# Side-chain swaps in a minibinder against a BLUF domain protein

The target was a BLUF domain-containing protein from Pseudovibrio, of which the sequence used may be a single domain. Its site spanned helix, strand and loop surfaces, mixing hydrophobic side chains with histidines and charged residues.

Target sequence: MAVSQLCYRSRIHWPALKHDLEAEMDLTLTRIRRINSRVGVTGALILTDTHIFQLLEGPWTAVKHTFECVLQDRRHSHLTVVHNSAHDHQLFCGAWMQFFDLRKDEIRPSQLTHHLAGAEERLHRDEIMDLFYLLSLTLSEGRITQRVSLM

Starting 64-residue minibinder: MTKEEARKKVEKFKEDIKKLGVPEEVAQGQKELLEEYIETMPLEEVAETIEHKKKAYEELAAMN

Folding the sequences together gives this model.
């Protein structure tokens, strides 16, 4: 079964935020997870002080539709697609949307994550995909994921 | 760049994404958002936003 894998980077758009960033992310994640569970999309969202990186995985039509909705979201800007490929498996299988808040010290699995702050727009595709891969390994090691992502 | 030049870029952007298959309702919503941005942010940032949005809609249109 073909799996679409789509990754993008965007800037948090502060003027559009009506709540603090924590509250906005909580509301967004709740909605994303509900939709994803209905359409078979999985993925991860990485939050830094200034940027969002998001990976979507699933059936082509569901990923495309989710991306259409993402393009209309006014809470971020300067969206750049960094990876768009068909793939034979999902990195985040069994997870509707994993949340990695890199602003918090407790989720920093490697030196790569330390170099991310301030360099978000200079990262290349391979570096961003490696970041998602490294973070996916922390889930395999039994680290807390859903509870931390809701903070 | 002037606000009138920016509004022309927004109109062109709307037409460009409609040619890519974006429904009129969605394209109009994006135009209205960008017109709001013309009034609320630096015009250079508006131009950058248009370019990023255009490339993103091109990626969407290229998906199989």
């Amino acid at each position: 079964m073909a799996v679409s894998q789509l990754c993008y980077r965007s800037r948090i758009h502060w003027p559009a935020l009506k709540h603090d960033l924590e509250a906005e992310m909580d509301l967004t994640l709740t909605r994303i997870r509900r939709i994803n569970s209905r359409v078979g999309v999985t993925g991860a969202l990485i939050l830094t002080d200034t940027h969002i990186f998001q990976l979507l995985e699933g059936p082509w039509t569901a990923v495309k539709h989710t991306f259409e909705c993402v393009l209309q979201d006014r809470r971020h800007s300067h969206l750049t697609v960094v990876h768009n490929s068909a793939h034979d498996h999902q990195l985040f299988c069994g997870a509707w949307m994993q949340f990695f808040d890199l602003r918090k010290d407790e989720i920093r699995p490697s030196q790569l994550t330390h170099h991310l702050a301030g360099a978000e727009e200079r990262l290349h595709r391979d570096e961003i995909m490696d970041l998602f891969y490294l973070l996916s390994l922390t889930l395999s090691e039994g680290r807390i994921t859903q509870r931390v992502s809701l903070m | 760049m002037t606000k009138e030049e920016a509004r022309k870029k927004v109109e062109k952007f709307k037409e460009d994404i409609k040619k890519l298959g974006v429904p009129e309702e969605v394209a109009q919503g994006q135009k209205e958002l960008l017109e709001e941005y013309i009034e609320t942010m630096p015009l250079e940032e508006v131009a950058e936003t248009i370019e990023h949005k255009k490339k993103a809609y091109e990626e969407l249109a290229a998906m199989n």

All structures and binding effects described here were computed, and none was measured. Each trial applied swaps to the parent, meaning the best design up to that point.

## Helix 2 and the binder's C-terminal end

Trial 1 combined L43→P and M63→N in binder helix 3. L43 had no lasting target contact, while M63 lay against target W60 and K64. Predicted affinity rose, and the variant became the parent. P43 stayed off the interface, and N63 retained contact with target W60 while adding a backbone hydrogen bond to it. Binder Q30 and Y37 also gained hydrogen bonds to the target backbone, suggesting a subtle reseating that either swap could have caused.

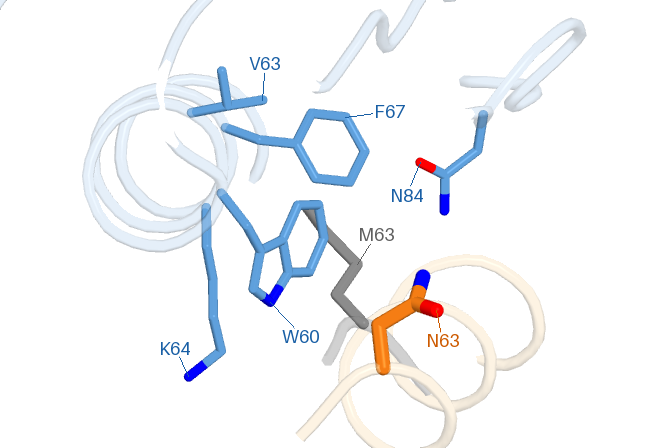
M63→N is shown with the old side chain in gray, the new one in orange, and target residues including W60 and K64 in blue. These views use one predicted model apiece and draw its polar contacts as dashes; some don't hold up in repeat predictions, and the text doesn't count them.

Trial 2 made L33→M, E36→M and A56→L. L33 had touched target Q72 and R74, E36 had formed a salt bridge with R74, and A56 had faced target F67 and L71. Incorporating these swaps sharply reduced predicted affinity. The variant could not be placed reliably on the target, so the lost charge pair and crowding at position 56 were only possible explanations.

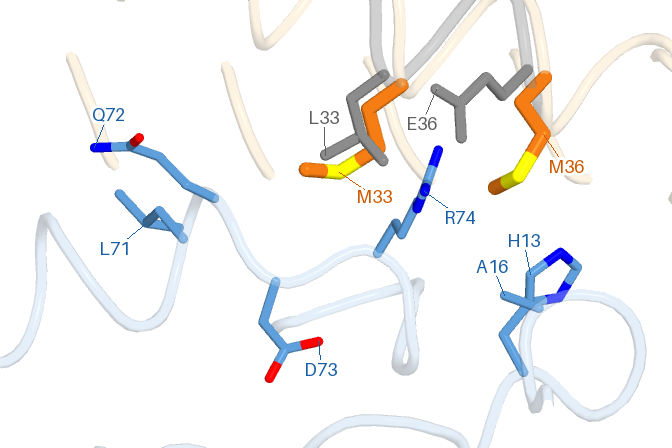
L33→M and E36→M are shown near target Q72, D73 and R74.

Trial 3 paired Y37→W with E45→M. Y37 had rested on target H13, R74 and S77 and hydrogen-bonded to the backbone of R74 and H76, while E45 had contacted target H78. The pair yielded a looser predicted binder and was dropped. W37 kept the packing without the hydrogen bonds, and M45 only grazed target H78. The indole's bulk or the loss of glutamate may have been responsible.

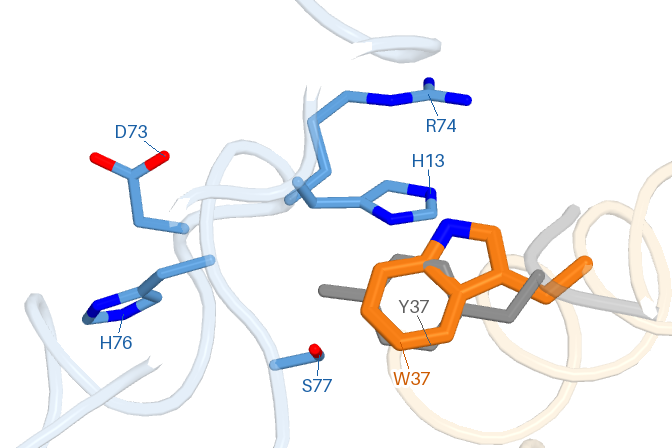
Y37→W is shown with target H13, R74, H76 and S77.

Trial 4 introduced V26→Y, where valine had brushed target Q72, and N63→D, where asparagine had engaged target W60. Computed affinity fell relative to the parent. Y26 made a backbone hydrogen bond to target Q72, and D63 kept its contacts while adding a hydrogen bond to target N84. These gains did not explain the decline.

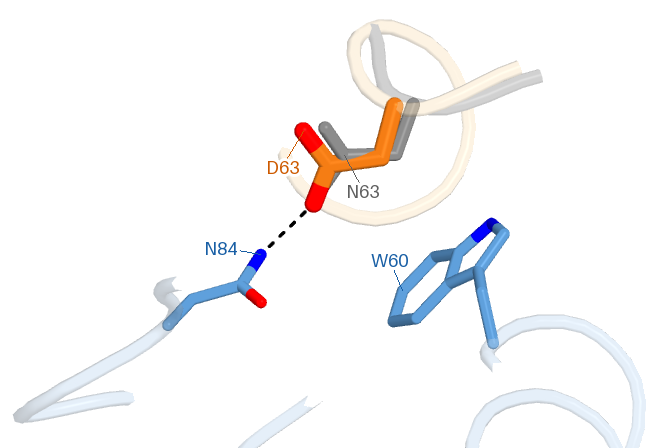
N63→D is shown beside target W60 and N84.

## The connecting loop and helix 3

Trial 5 combined Y37→F, M41→Y and N64→D. Y37 had bonded to the target's loop backbone, M41 had touched target H13, and N64 had hydrogen-bonded to target K64. The swaps boosted predicted affinity and were carried forward. F37 still met target H13 and S77, so the hydroxyl was dispensable in this combination. From the binder's loop, Y41 hydrogen-bonded to both of those residues and reached target H78. Salt bridges formed between binder D64 and target K64, and between binder E45 and target R11. Broader loop coverage and better charge pairing may both have helped.

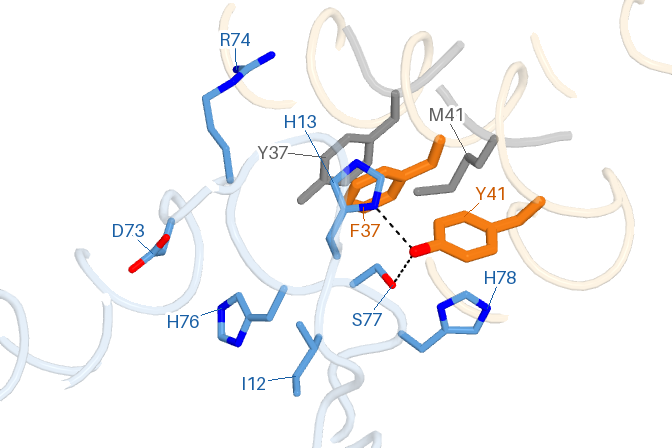
Y37→F and M41→Y are shown with target H13, S77 and H78.

Trial 6 made Y41→S, E59→S and L60→Q. Y41 had spanned target H13, S77 and H78, E59 had hydrogen-bonded to target N84, and L60 had nestled among target W60, K64 and F67. Modelled affinity fell steeply. No dependable bound arrangement emerged, plausibly because polar residues had replaced both an aromatic ring and a leucine suited to its aromatic neighbours.

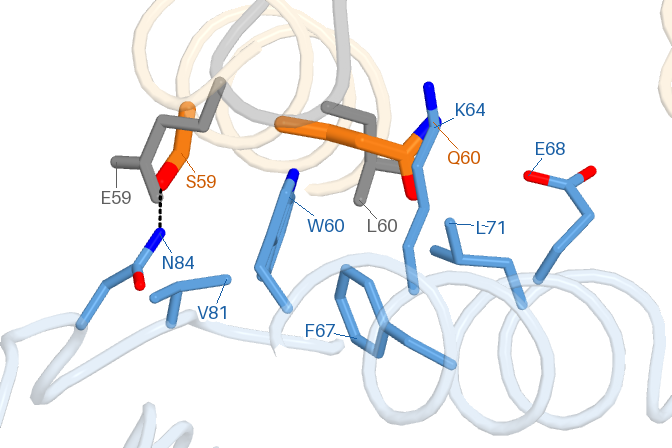
L60→Q and E59→S are shown near target W60, K64, F67 and N84.

Trial 7 tested T49→Q and H52→Q. T49 had touched target H78, and H52 had hydrogen-bonded to target T80. Incorporating the glutamines did not appreciably alter predicted affinity, and the parent was retained. Q49 added a hydrogen bond to the backbone of target H78, whereas Q52 only skimmed target L79 and T80. The gain and loss may have cancelled.

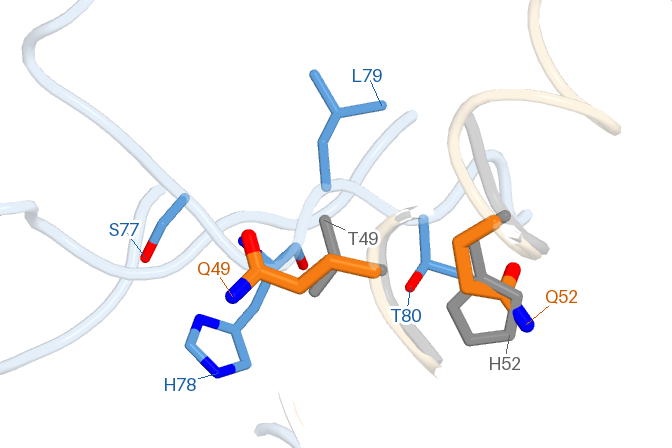
T49→Q and H52→Q are shown along target H78, L79 and T80.

Trial 8 paired A56→Y, at the contact with target F67, with D64→W, at the salt bridge to target K64. Together they yielded a far looser predicted binder. Its position on the target was uncertain. Tyrosine may have been too large for the space alanine occupied, and tryptophan could not supply the negative charge.

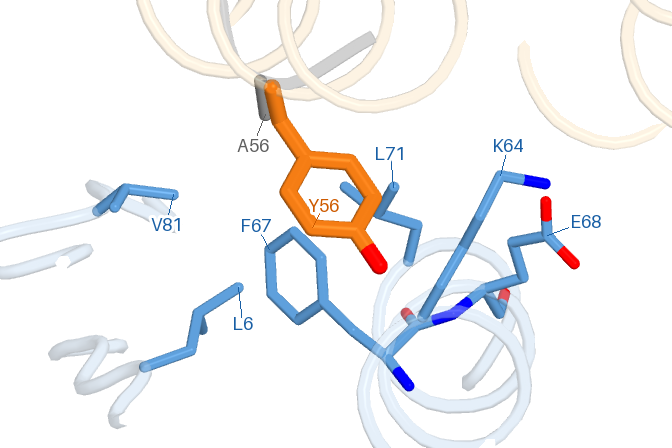
A56→Y is shown near target F67, L71 and V81, with the variant laid onto the parent's pose.

## Around target L71, Q72 and R74

Trial 9 introduced V26→T, L33→N and N63→W, replacing residues that had touched target Q72, R74 and W60, respectively. Predicted affinity dropped far below the parent's. All three contacts survived, with N33 also bonding to the backbone of target Q72 and W63 reaching target L6 and N84. However, binder Y41 and E45 lost interactions with target H78, and binder E59 lost its bond to N84. Those losses, or the cost of partly burying polar groups on helix 2, may have outweighed the additions.

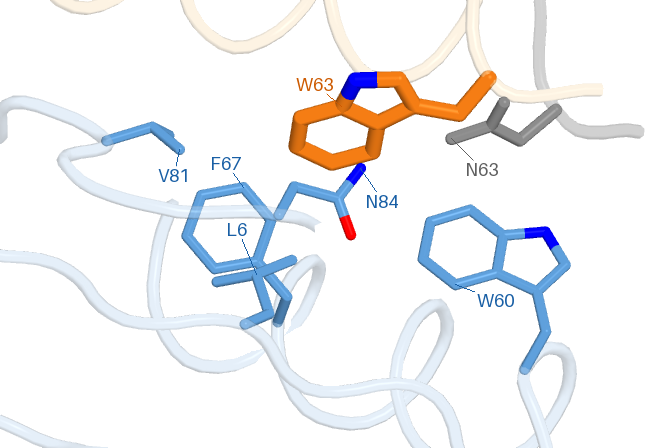
N63→W is shown with target L6, W60 and N84.

Trial 10 combined V26→L, Q30→L and E45→Y. V26 had touched target Q72, Q30 had bonded to the backbone of target L71, and E45 had engaged target R11 and H78. The swaps greatly reduced computed affinity, leaving no trustworthy placement. Lost polar interactions were a likely cause, since a leucine side chain cannot hydrogen-bond and tyrosine lacks glutamate's charge.

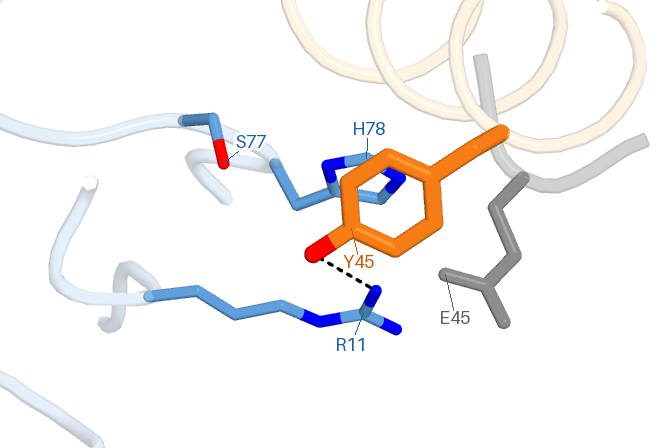
E45→Y is shown near target R11, S77 and H78.

Trial 11 made E36→R, Y57→E and N63→M. E36 had paired with target R74, Y57 had covered target L71, and N63 had contacted target W60. The result was a much looser predicted binder with no well-defined bound position. Arginine may have repelled target R74, and glutamate was probably a poor partner for hydrophobic L71.

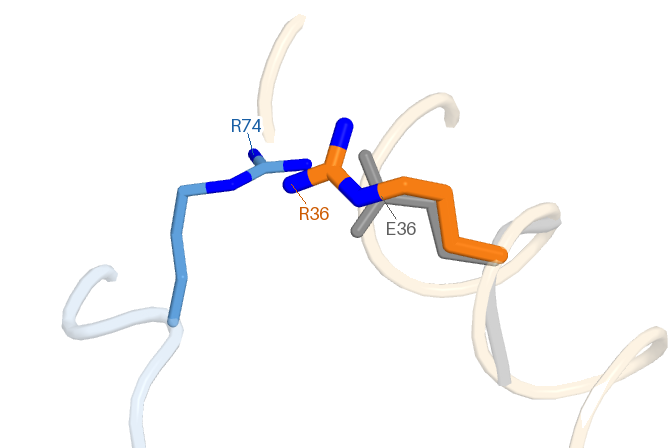
E36→R is shown beside target R74, with the variant superimposed on the parent's pose.

Trial 12 tested E36→Q and A56→L, at the contacts with target R74 and F67. Predicted affinity fell markedly. Q36 lost the salt bridge, although binder E32 took up pairing with R74. L56 reached target V81 as well as F67, but binder T49, H52 and E59 lost interactions with target H78, T80 and N84. This pattern suggested that the larger residue had displaced helix 3, although neither swap was tested alone.

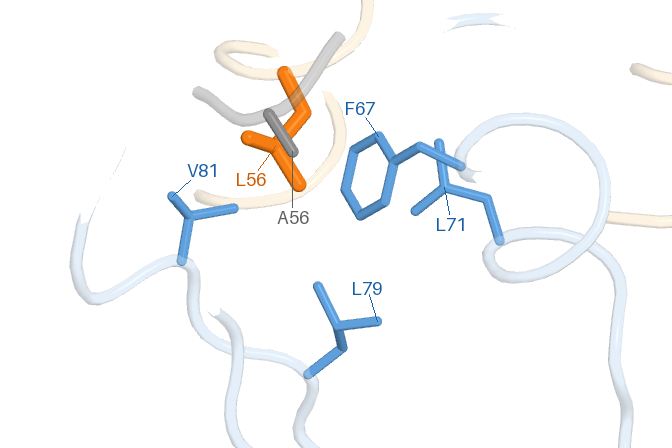
A56→L is shown among target F67, L71, L79 and V81.

## The target's H78 loop and neighbouring strand

Trial 13 introduced E32→A, T49→S and E59→Y. E32 had grazed target R74, T49 had touched target H78, and E59 had bonded to target N84. These swaps left expected affinity essentially unchanged and were not kept. A32 made no persistent contact, S49 still met H78, and Y59 lay against target L6, W60 and N84. The added packing may have offset lost hydrogen bonding, including that between binder H52 and target T80.

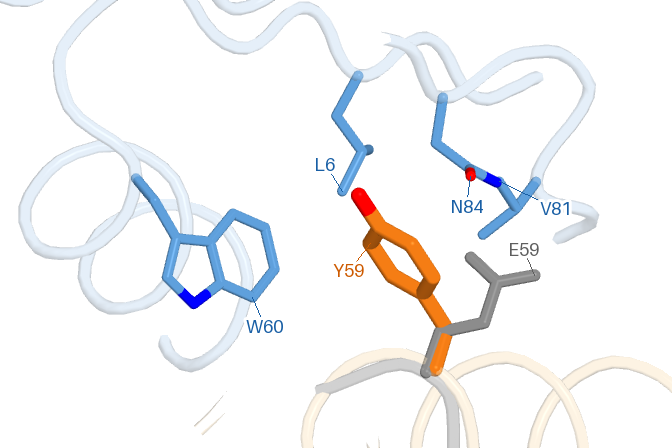
E59→Y is shown with target L6, W60, V81 and N84.

Trial 14 combined F37→W, E45→A and K53→R. F37 had rested on target H13 and S77, E45 had engaged target R11 and H78, and K53 had bonded to the backbone of target L71. The combination yielded a far looser modelled binder. R53 preserved the backbone bond and W37 added a hydrogen bond to target H13, but A45 lost the salt bridge and scarcely reached H78. As in trial 3, tryptophan arrived as glutamate left, so excess bulk and lost charge remained inseparable explanations.

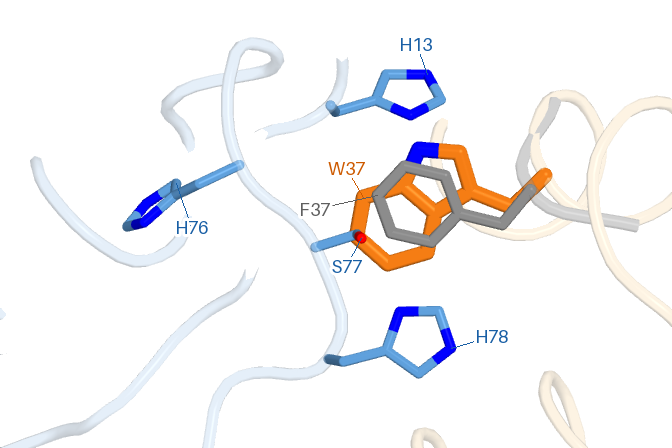
F37→W is shown near target H13, H76 and S77.

Trial 15 made T40→D, H52→Q and K53→Y. T40 had touched target H13, while H52 and K53 had hydrogen-bonded to target T80 and the backbone of L71, respectively. Predicted affinity rose, and this variant became the parent. D40 hydrogen-bonded to target H13 and touched P15, while Q52 met target H78 and bonded to T80. Y53 lay across target L71, S77 and L79 and bonded to the backbone of H76. Tyrosine seemed well suited to this mix of leucines and polar backbone, though the gain belonged to the swaps jointly.

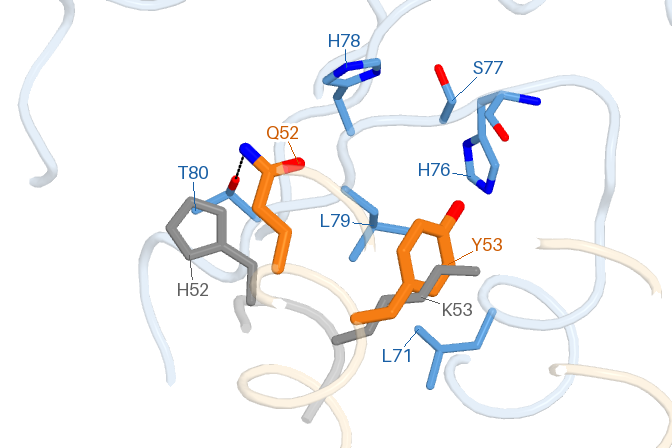
K53→Y and H52→Q are shown with target L71, H76, S77, H78, L79 and T80.

Trial 16 paired E48→Q, at a marginal contact with target H78, with Y53→E, where the ring had spanned target L71, S77 and L79. Incorporating them severely reduced predicted affinity. Q48 remained marginal, while E53 only brushed target L79 and made no bond to H76. Placing a charge where the ring had covered leucines was the likelier cause.

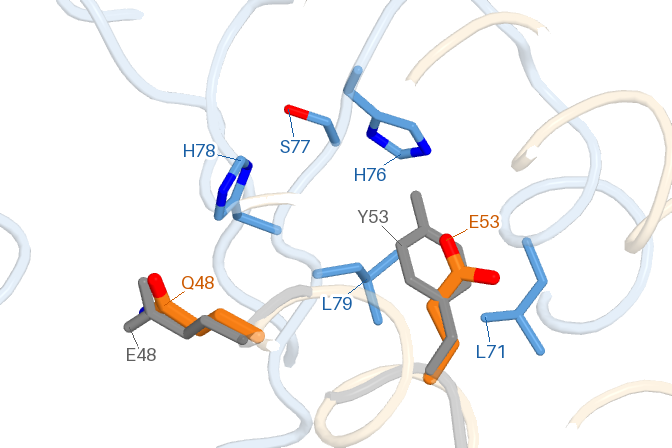
Y53→E and E48→Q are shown near target L71, H76, H78 and L79.

## The interface as a whole

The best design came from trial 15 and was predicted to bind far better than the start. It carried L43→P and M63→N from trial 1, Y37→F, M41→Y and N64→D from trial 5, and its own T40→D, H52→Q and K53→Y.

Final sequence: MTKEEARKKVEKFKEDIKKLGVPEEVAQGQKELLEEFIEDYPPEEVAETIEQYKKAYEELAAND

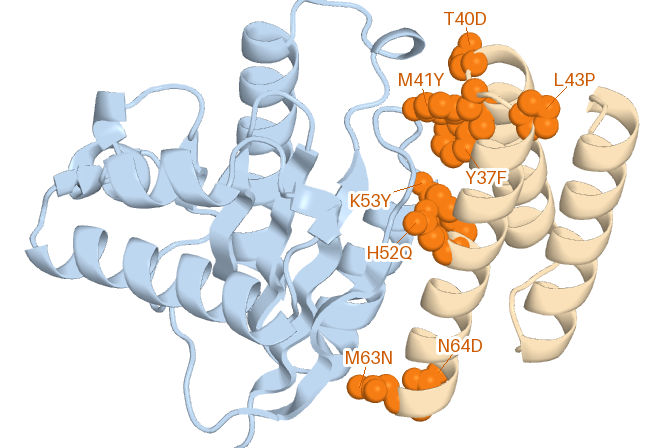
The final complex is shown with the target in pale blue, the binder in pale orange, and side chains that differ from the start as orange spheres.

Because swaps always came in groups, preferences at single positions remained inferences. The predictions favored aromatic binder residues against the target's loops, with F37 and Y41 at target H13 and S77, and Y53 across target L71 and L79. They also favored nonpolar packing from binder L33, Y57 and L60, and a small A56 opposite target F67. Around these, acidic binder E36, E45 and D64 matched target R74, R11 and K64, while binder Q30, D40, Q52 and N63 supplied hydrogen bonds. Binder positions 32, 49 and 59 appeared to tolerate some variation.

The predictions disfavored variants that enlarged binder A56, put tryptophan at position 37, removed or reversed the paired acids, or replaced the main packing residues with small polar, amide or charged side chains. Extra contacts alone did not reliably improve predicted binding, and the favored designs added them while keeping the existing charge pairs and most of the hydrophobic packing.